# Mutations in an antibody Fv directed at ribonuclease P protein

The target is the ribonuclease P protein component from Aquificota.

Target sequence: METLKGKEIKNILSQPLPKVKTKTFIAIFKGNNLGFPRFAFIVSKKLSKKAVERNRAKRLLKEAIRKEYQFFENLSFDIVFIGRKFILNSKLQDVLKDIETFLKTLREKDEKIFNKSD

Starting Fv, numbered sequentially along its heavy (H:) and light (L:) chains: VH: DVQLQESGPSLVKPSQTLSLTCSVTGDPITMQAWSWIRKFPGNRLEYMGYVRLLEPPVYNPSLKSRISITRDTSKNQYYLDLNSVTTEDTATYYCANLGGKYWGQGTLVTVSA VL: DIVLTQSPATLSVTPGNSVSLSCRASQSIDNYLHWYQQKSHESPRLLIKFASTRASGIPSRFSGSGSGTDFTLSINSVETEDFGMYFCQQVYNKHHTFGGGTKLEIK

Here is the predicted structure of the unmutated complex.
Amino acid sequence: METLKGKEIKNILSQPLPKVKTKTFIAIFKGNNLGFPRFAFIVSKKLSKKAVERNRAKRLLKEAIRKEYQFFENLSFDIVFIGRKFILNSKLQDVLKDIETFLKTLREKDEKIFNKSD
Amino acid sequence: DVQLQESGPSLVKPSQTLSLTCSVTGDPITMQAWSWIRKFPGNRLEYMGYVRLLEPPVYNPSLKSRISITRDTSKNQYYLDLNSVTTEDTATYYCANLGGKYWGQGTLVTVSA
Amino acid sequence: DIVLTQSPATLSVTPGNSVSLSCRASQSIDNYLHWYQQKSHESPRLLIKFASTRASGIPSRFSGSGSGTDFTLSINSVETEDFGMYFCQQVYNKHHTFGGGTKLEIK
Repeated sequence: METLKGKEIKNILSQPLPKVKTKTFIAIFKGNNLGFPRFAFIVSKKLSKKAVERNRAKRLLKEAIRKEYQFFENLSFDIVFIGRKFILNSKLQDVLKDIETFLKTLREKDEKIFNKSD
Repeated sequence: DVQLQESGPSLVKPSQTLSLTCSVTGDPITMQAWSWIRKFPGNRLEYMGYVRLLEPPVYNPSLKSRISITRDTSKNQYYLDLNSVTTEDTATYYCANLGGKYWGQGTLVTVSA
Repeated sequence: DIVLTQSPATLSVTPGNSVSLSCRASQSIDNYLHWYQQKSHESPRLLIKFASTRASGIPSRFSGSGSGTDFTLSINSVETEDFGMYFCQQVYNKHHTFGGGTKLEIK
């Protein structure tokens, strides 16, 4: 699983890119030139001042992506996952459900927006 | 699951446009990025270019003035147009996803008067 | 463009022996290098991605190493089905390029 560098994360966060909002995270994504996904996982201090809670939230996001990686592996996107407050009291199953929602939404958005692309 | 197949002419005359189609089955083309690659006589591979979601196409600079890669998501196909061909464009042409996991079988295109 | 130089051009080996194939980049490309196999009359097959990660379904006798400018594909105990062409590809920048290839043939 490839990860984004700080410069690339800043570049993504500074643009008006498509987003998918779920209970446990927001996903922001941009096309890349690799044919493989790259990920970043962000849980801000605004969400929780306790490092233990932020680190647990990051681990939940990472574990969920690793478990569902087969559905990501051929996507040519850089994806930034931003934890939302609900994740602080969530379990892996809750995040996996939201990953499923994200993947469904991404497919639908892609088909609707680019069905007529040349 | 995912299958790619090239189709188009096997013989093209110099100065004409080479037009190829890649038909994709088993997955929608909108989710991935898609490329054209060719192999010359003598086993040299050349990356021609690719299309991807939300970004402009990328073309090999040596082909930039002659190449166009487009897609039709309703037919689940993407296309190569190579203008003003010469005998040096004789090659086996492959469609593939950008990550290189899925390849078509390849189609030989001969450019000859 | 980033130039990839593969060596040797041809490598003769007896089945059962091990070999190493070299790919050198004209500039640092970190780990953004893939290896492909192409047998006669077949399409290229992805072996190794990102210098060292085996692609799905690739036998463990294939391994990749290196970073920066020097990369190696290793085949431990070459089998008869392994003979053919091997290519490296850089994906460091948007203008992907291939190496010139190494032909692996029976000794």

All structures and binding effects are model predictions, and experiments might show otherwise.

## H:M31F/H:Q32H/L:F50M

Predicted affinity following H:M31F/H:Q32H/L:F50M turns out higher, and this candidate becomes the current lead. In CDR-H1, H:M31 lies against L75, L106, R107 and D110 (unprefixed residues are the target's). H:F31 trades L106 and D110 for L103 and forms a backbone hydrogen bond with L75, plausibly because its ring suits this leucine-rich patch. H:H32 adds a hydrogen bond to the existing N74 contact, while L:M50 keeps F36 but leaves E2. No mutation can be credited alone.

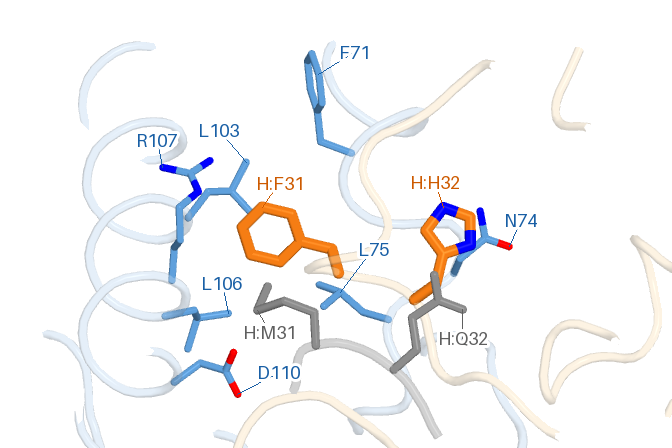
H:M31F/H:Q32H near N74, L75, L103 and R107, with old side chains gray, new ones orange and target residues blue. Each close-up shows one of several predicted models, with close polar atoms joined by dashes; the text follows the consensus of the predictions, so the two can differ.

## H:R52H/H:L54K/H:E55N

Upon H:R52H/H:L54K/H:E55N in CDR-H2, the complex is predicted to form less readily. H:R52 hydrogen-bonds to N32 and N33, whereas the shorter histidine rests on S76 and F77. H:K54 gives up leucine's F77 and K109 contacts and its backbone bond to D110. The pose shifts, and a new bond from H:N55 to the I113 backbone apparently does not compensate.

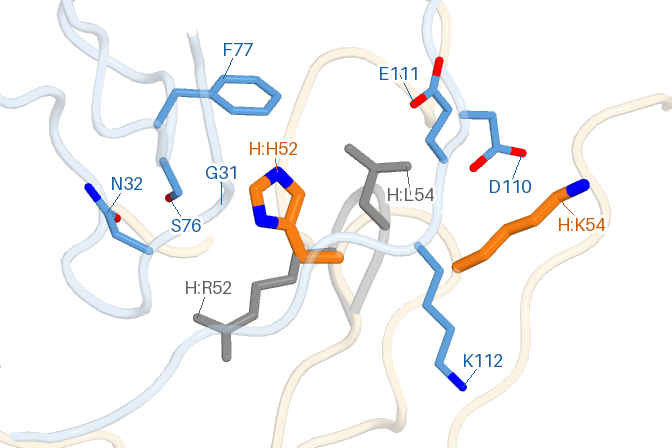
H:L54K/H:R52H near N32, F77 and D110, with the old binder overlaid on the new pose.

## L:Y32W

The L:Y32W variant's modelled grip on the target is looser than before. In CDR-L1, tyrosine touches L34 and hydrogen-bonds to R38. Tryptophan touches both without that bond, suggesting that the hydroxyl matters more than ring size.

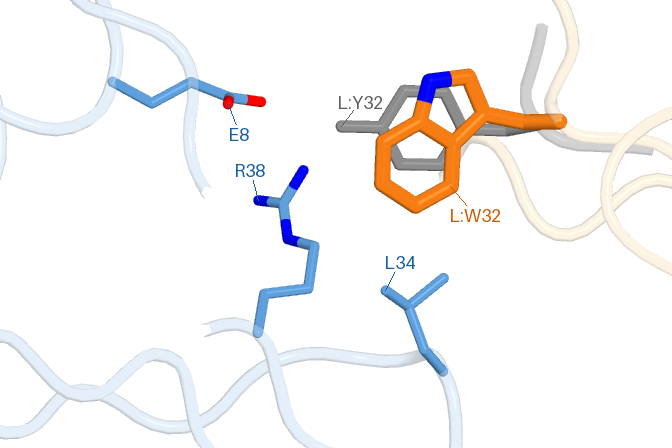
L:Y32W beside E8, L34 and R38.

## H:L53F/H:N97T

The H:L53F/H:N97T variant shows poorer predicted binding. H:L53 sits among F77, L106 and D110, and phenylalanine extends to L75 and R107 as well. In CDR-H3, however, threonine loses the hydrogen bond from H:N97 to N74. Either mutation could be responsible.

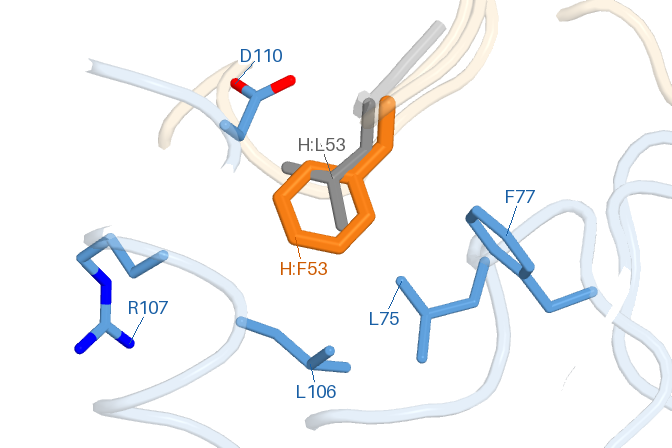
H:L53F among L75, F77, L106, R107 and D110.

## H:H32Q/H:L53F

Computed affinity following H:H32Q/H:L53F turns out lower. Restored glutamine touches N74 without histidine's hydrogen bond, H:F53 again adds L75, and H:R52 loses its bond to N32. The shared phenylalanine may fit poorly, but both candidates carrying it also lose a bond to N74, so its effect remains unresolved.

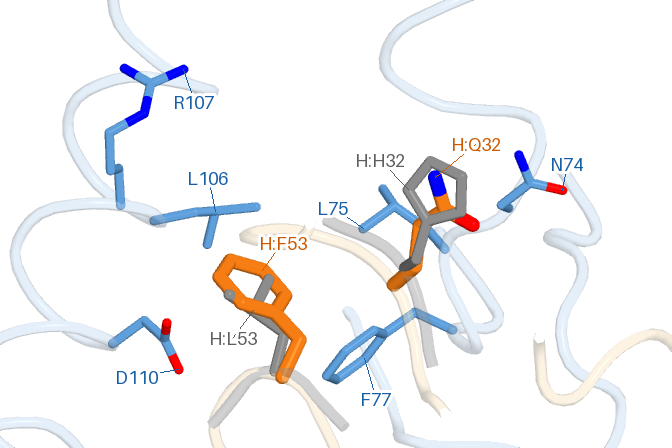
H:L53F/H:H32Q near N74, L75, F77 and L106.

## H:L98W

Upon H:L98W, the modelled complex forms far less readily. This CDR-H3 leucine rests on target loop residues L34 and G35. Tryptophan leaves L34 for N33 and S76, while hydrogen bonds from H:Y50 and H:R52 to N33, and from L:Y32 to R38, disappear. Its bulk probably disturbs the fit around the loop.

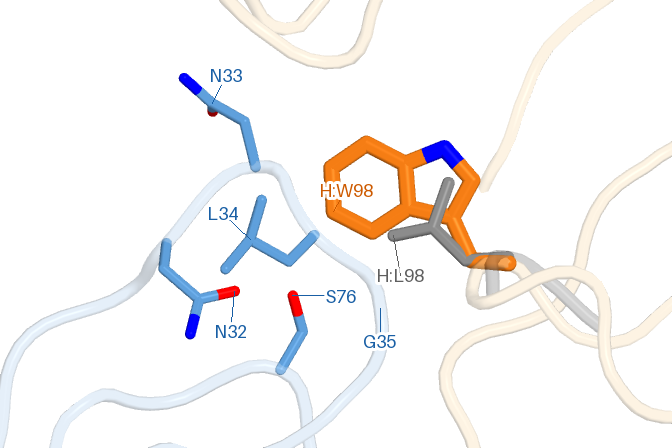
H:L98W against N33, L34, G35 and S76.

## H:L98V/L:Y32R

The H:L98V/L:Y32R variant's predicted grip is looser than the current lead's. The shorter valine keeps G35 but not L34. Arginine exchanges tyrosine's L34 contact and R38 bond for a salt bridge with E8, bringing positive charge close to R38. L:V91 also leaves L34, so lost hydrophobic contact and repulsion may both contribute.

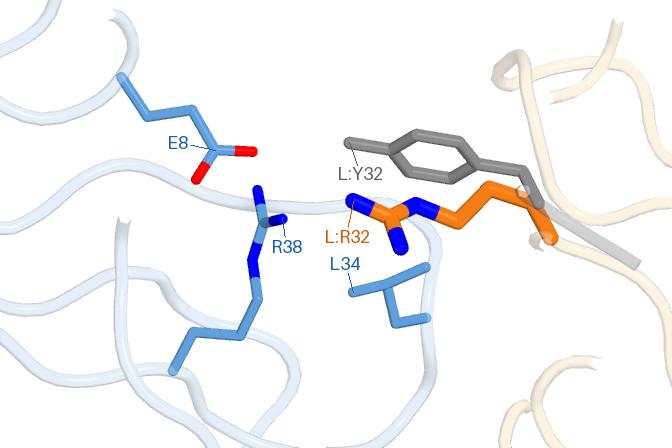
L:Y32R near E8, L34 and R38.

## L:V91I

The L:V91I variant shows better predicted binding and becomes the current lead. In CDR-L3, isoleucine retains valine's L34 contact and adds a backbone hydrogen bond to N33. H:E55 gains a bond to G31, although those from H:Y50 and H:R52 to N33, and from H:H32 to N74, lapse. The slightly larger side chain may seat the target loop better.

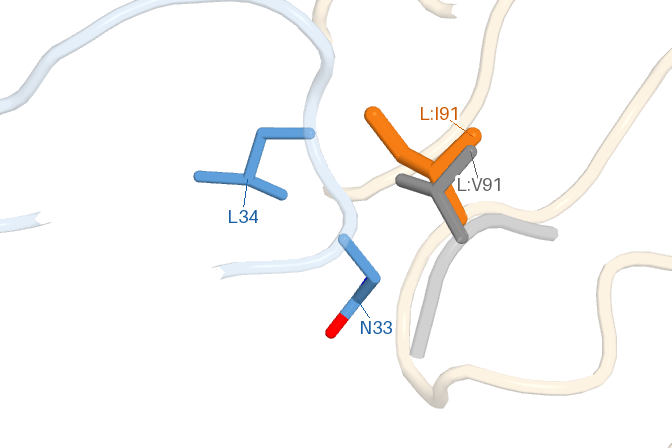
L:V91I beside N33 and L34.

## H:T30V

Modelled affinity following H:T30V turns out lower. This CDR-H1 threonine only grazes R107 and D110, whereas the similarly sized valine settles against R107. The contacts do not explain the decline.

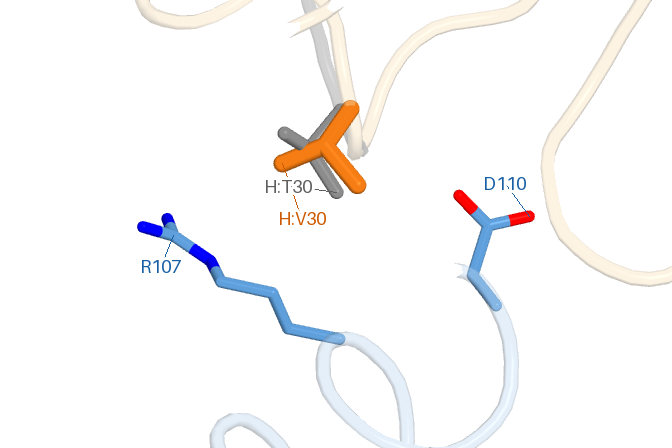
H:T30V near R107 and D110.

## H:R52K

Upon H:R52K, the complex is expected to form less readily. In the current lead, arginine lies along G31, S76 and F77. Lysine keeps the charge but instead hydrogen-bonds to N32 and N33, and the L:I91 bond to N33 is lost. Despite further bonds regained elsewhere, arginine's broad, flat group seems the better fit.

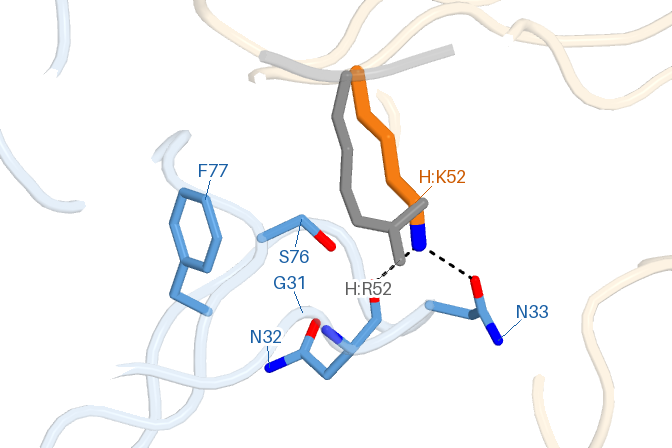
H:R52K among G31, N32, N33, S76 and F77.

## H:L54V

The H:L54V variant's computed grip is far looser than before. Leucine contacts F29, K109 and D110, with a backbone hydrogen bond to D110, while valine merely brushes F77 and F114. H:F31 also loses L103 and its bond to L75. Leucine's reach probably helps anchor both heavy-chain loops beside the target helix.

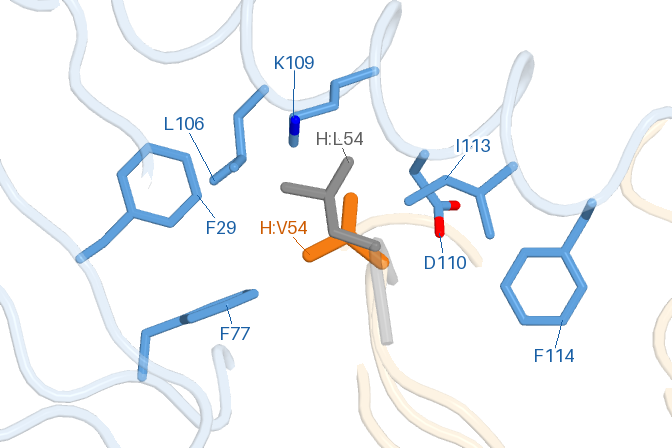
H:L54V near F29, F77, K109, D110 and F114.

## H:T30R/H:L54F/H:E55Y

The H:T30R/H:L54F/H:E55Y variant shows far poorer predicted binding. H:R30 gains a hydrogen bond to the R107 backbone, and H:Y55 keeps glutamate's bond to G31 but leaves F77. H:F54 moves toward E111 and F114, abandoning F29, K109 and the D110 bond, and H:F31 again loses its L75 bond. The resemblance to H:L54V implicates the loss of leucine, without isolating it.

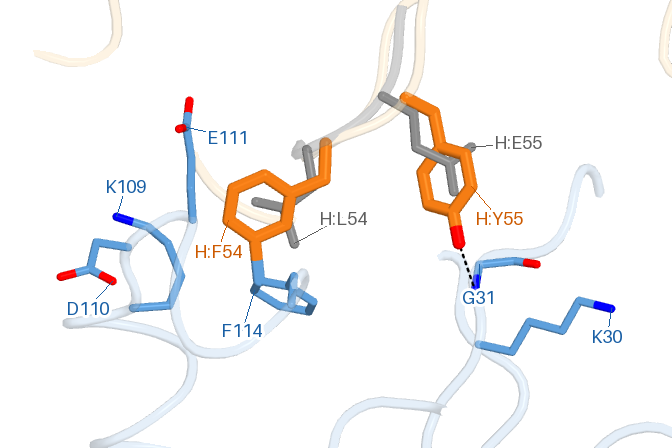
H:L54F/H:E55Y near G31, D110, E111 and F114, with the old binder overlaid on the new pose.

## H:Y102F/L:K94A

Predicted affinity following H:Y102F/L:K94A turns out essentially unchanged, and the current lead stays. Before and after mutation, H:102 in CDR-H3 only skims N74, as L:94 in CDR-L3 does N33. Neither the hydroxyl nor the positive charge appears to contribute much.

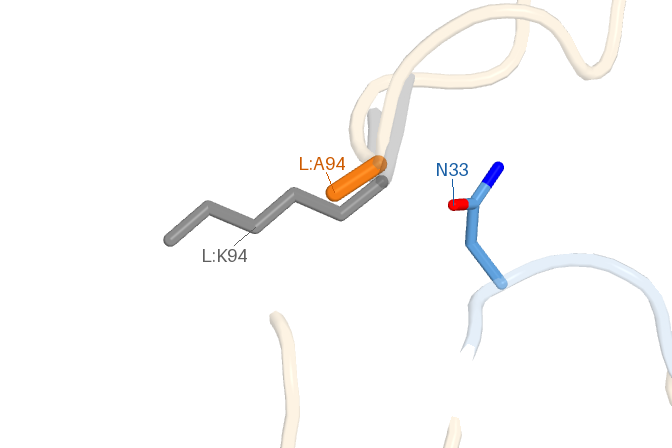
L:K94A beside N33.

## H:E55F/L:K94E

Upon H:E55F/L:K94E, the modelled complex forms more readily, making this candidate the current lead. H:E55 touches F77 and hydrogen-bonds to the G31 backbone. Phenylalanine gives up that bond but spreads over P18, F29, K30, G31 and F77, a largely nonpolar surface that should suit its ring. L:E94 also meets N33 more closely than lysine does, so the gain belongs to the pair.

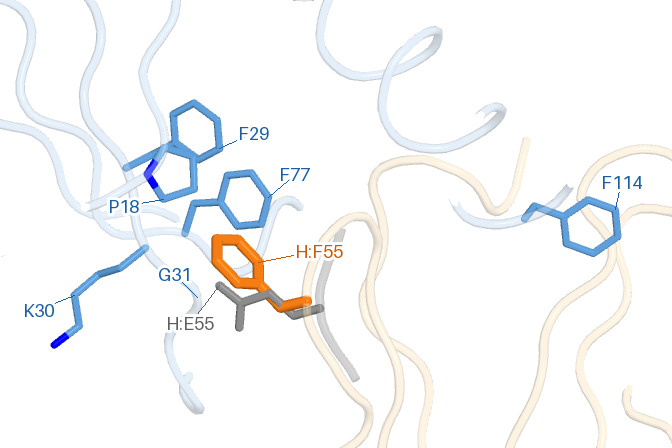
H:E55F against P18, F29, K30, G31 and F77.

## H:T30D

The H:T30D variant's predicted grip is about as tight as before, and the mutation is not retained. Aspartate turns threonine's glancing contact with R107 into a salt bridge, whose benefit may be offset by the cost of displacing water from the charges.

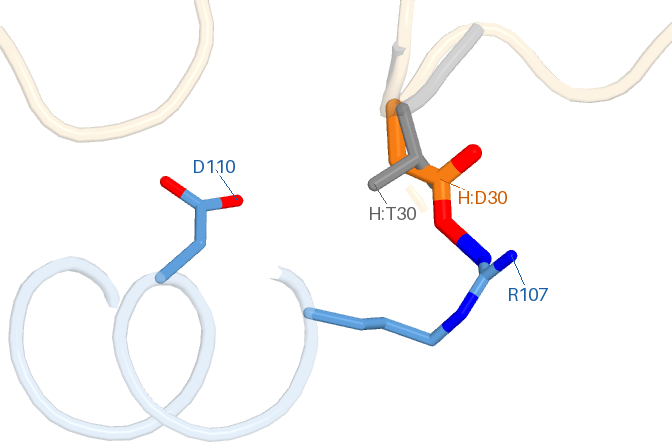
H:T30D near R107 and D110.

## H:T30I

The H:T30I variant shows roughly unchanged computed binding, leaving the current lead in place. Isoleucine lies against R107 and D110, which threonine scarcely reaches. Closer contact here appears to offer little, and it remains unclear why valine fares worse.

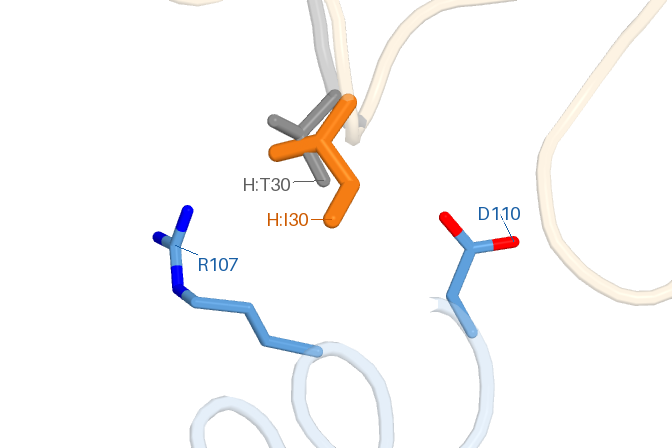
H:T30I beside R107 and D110.

## What the target wants from a binder

The best design carries H:M31F/H:Q32H/H:E55F/L:F50M/L:V91I/L:K94E. It is predicted to bind far better than the starting Fv, and its interface is modelled with confidence.

Final sequence: VH: DVQLQESGPSLVKPSQTLSLTCSVTGDPITFHAWSWIRKFPGNRLEYMGYVRLLFPPVYNPSLKSRISITRDTSKNQYYLDLNSVTTEDTATYYCANLGGKYWGQGTLVTVSA VL: DIVLTQSPATLSVTPGNSVSLSCRASQSIDNYLHWYQQKSHESPRLLIKMASTRASGIPSRFSGSGSGTDFTLSINSVETEDFGMYFCQQIYNEHHTFGGGTKLEIK

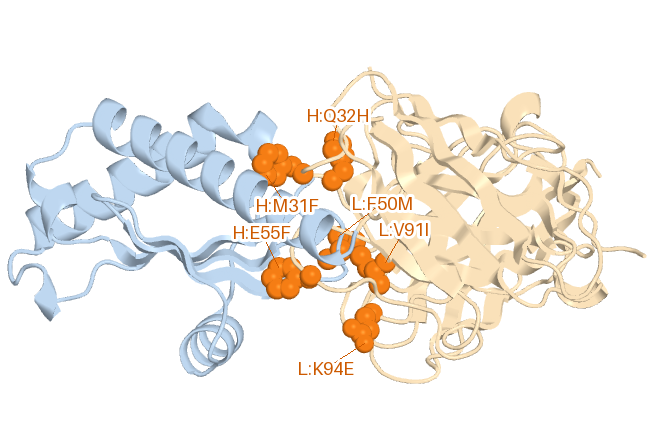
The whole final complex, with the target pale blue, the binder pale orange and side chains that differ from the start as orange spheres.

The predictions favor hydrophobic side chains of well-matched size. Along the helix spanning L103 to D110 and the neighboring F29 and F77, the interface rests on H:F31, H:L53, H:L54 and H:F55, with backbone bonds to L75 and D110. Leucine at H:54 has the clearest support, since the phenylalanines arrive only alongside other mutations. Nearby, arginine is preferred at H:52 against G31, and H:H32 meets N74.

At the N33 to G35 loop, the predictions favor leucine at H:98, isoleucine at L:91 and tyrosine at L:32, whose hydroxyl can bond to R38. L:E94 and L:M50 flank this region at N33 and F36, although their individual value is unknown.

The models argue against shortening H:54, placing tryptophan at H:98 or L:32 and, less certainly, bringing positive charge close to R38. Added contacts at H:30 bring no predicted gain, and extra hydrogen bonds do not appear to make up for disturbed packing.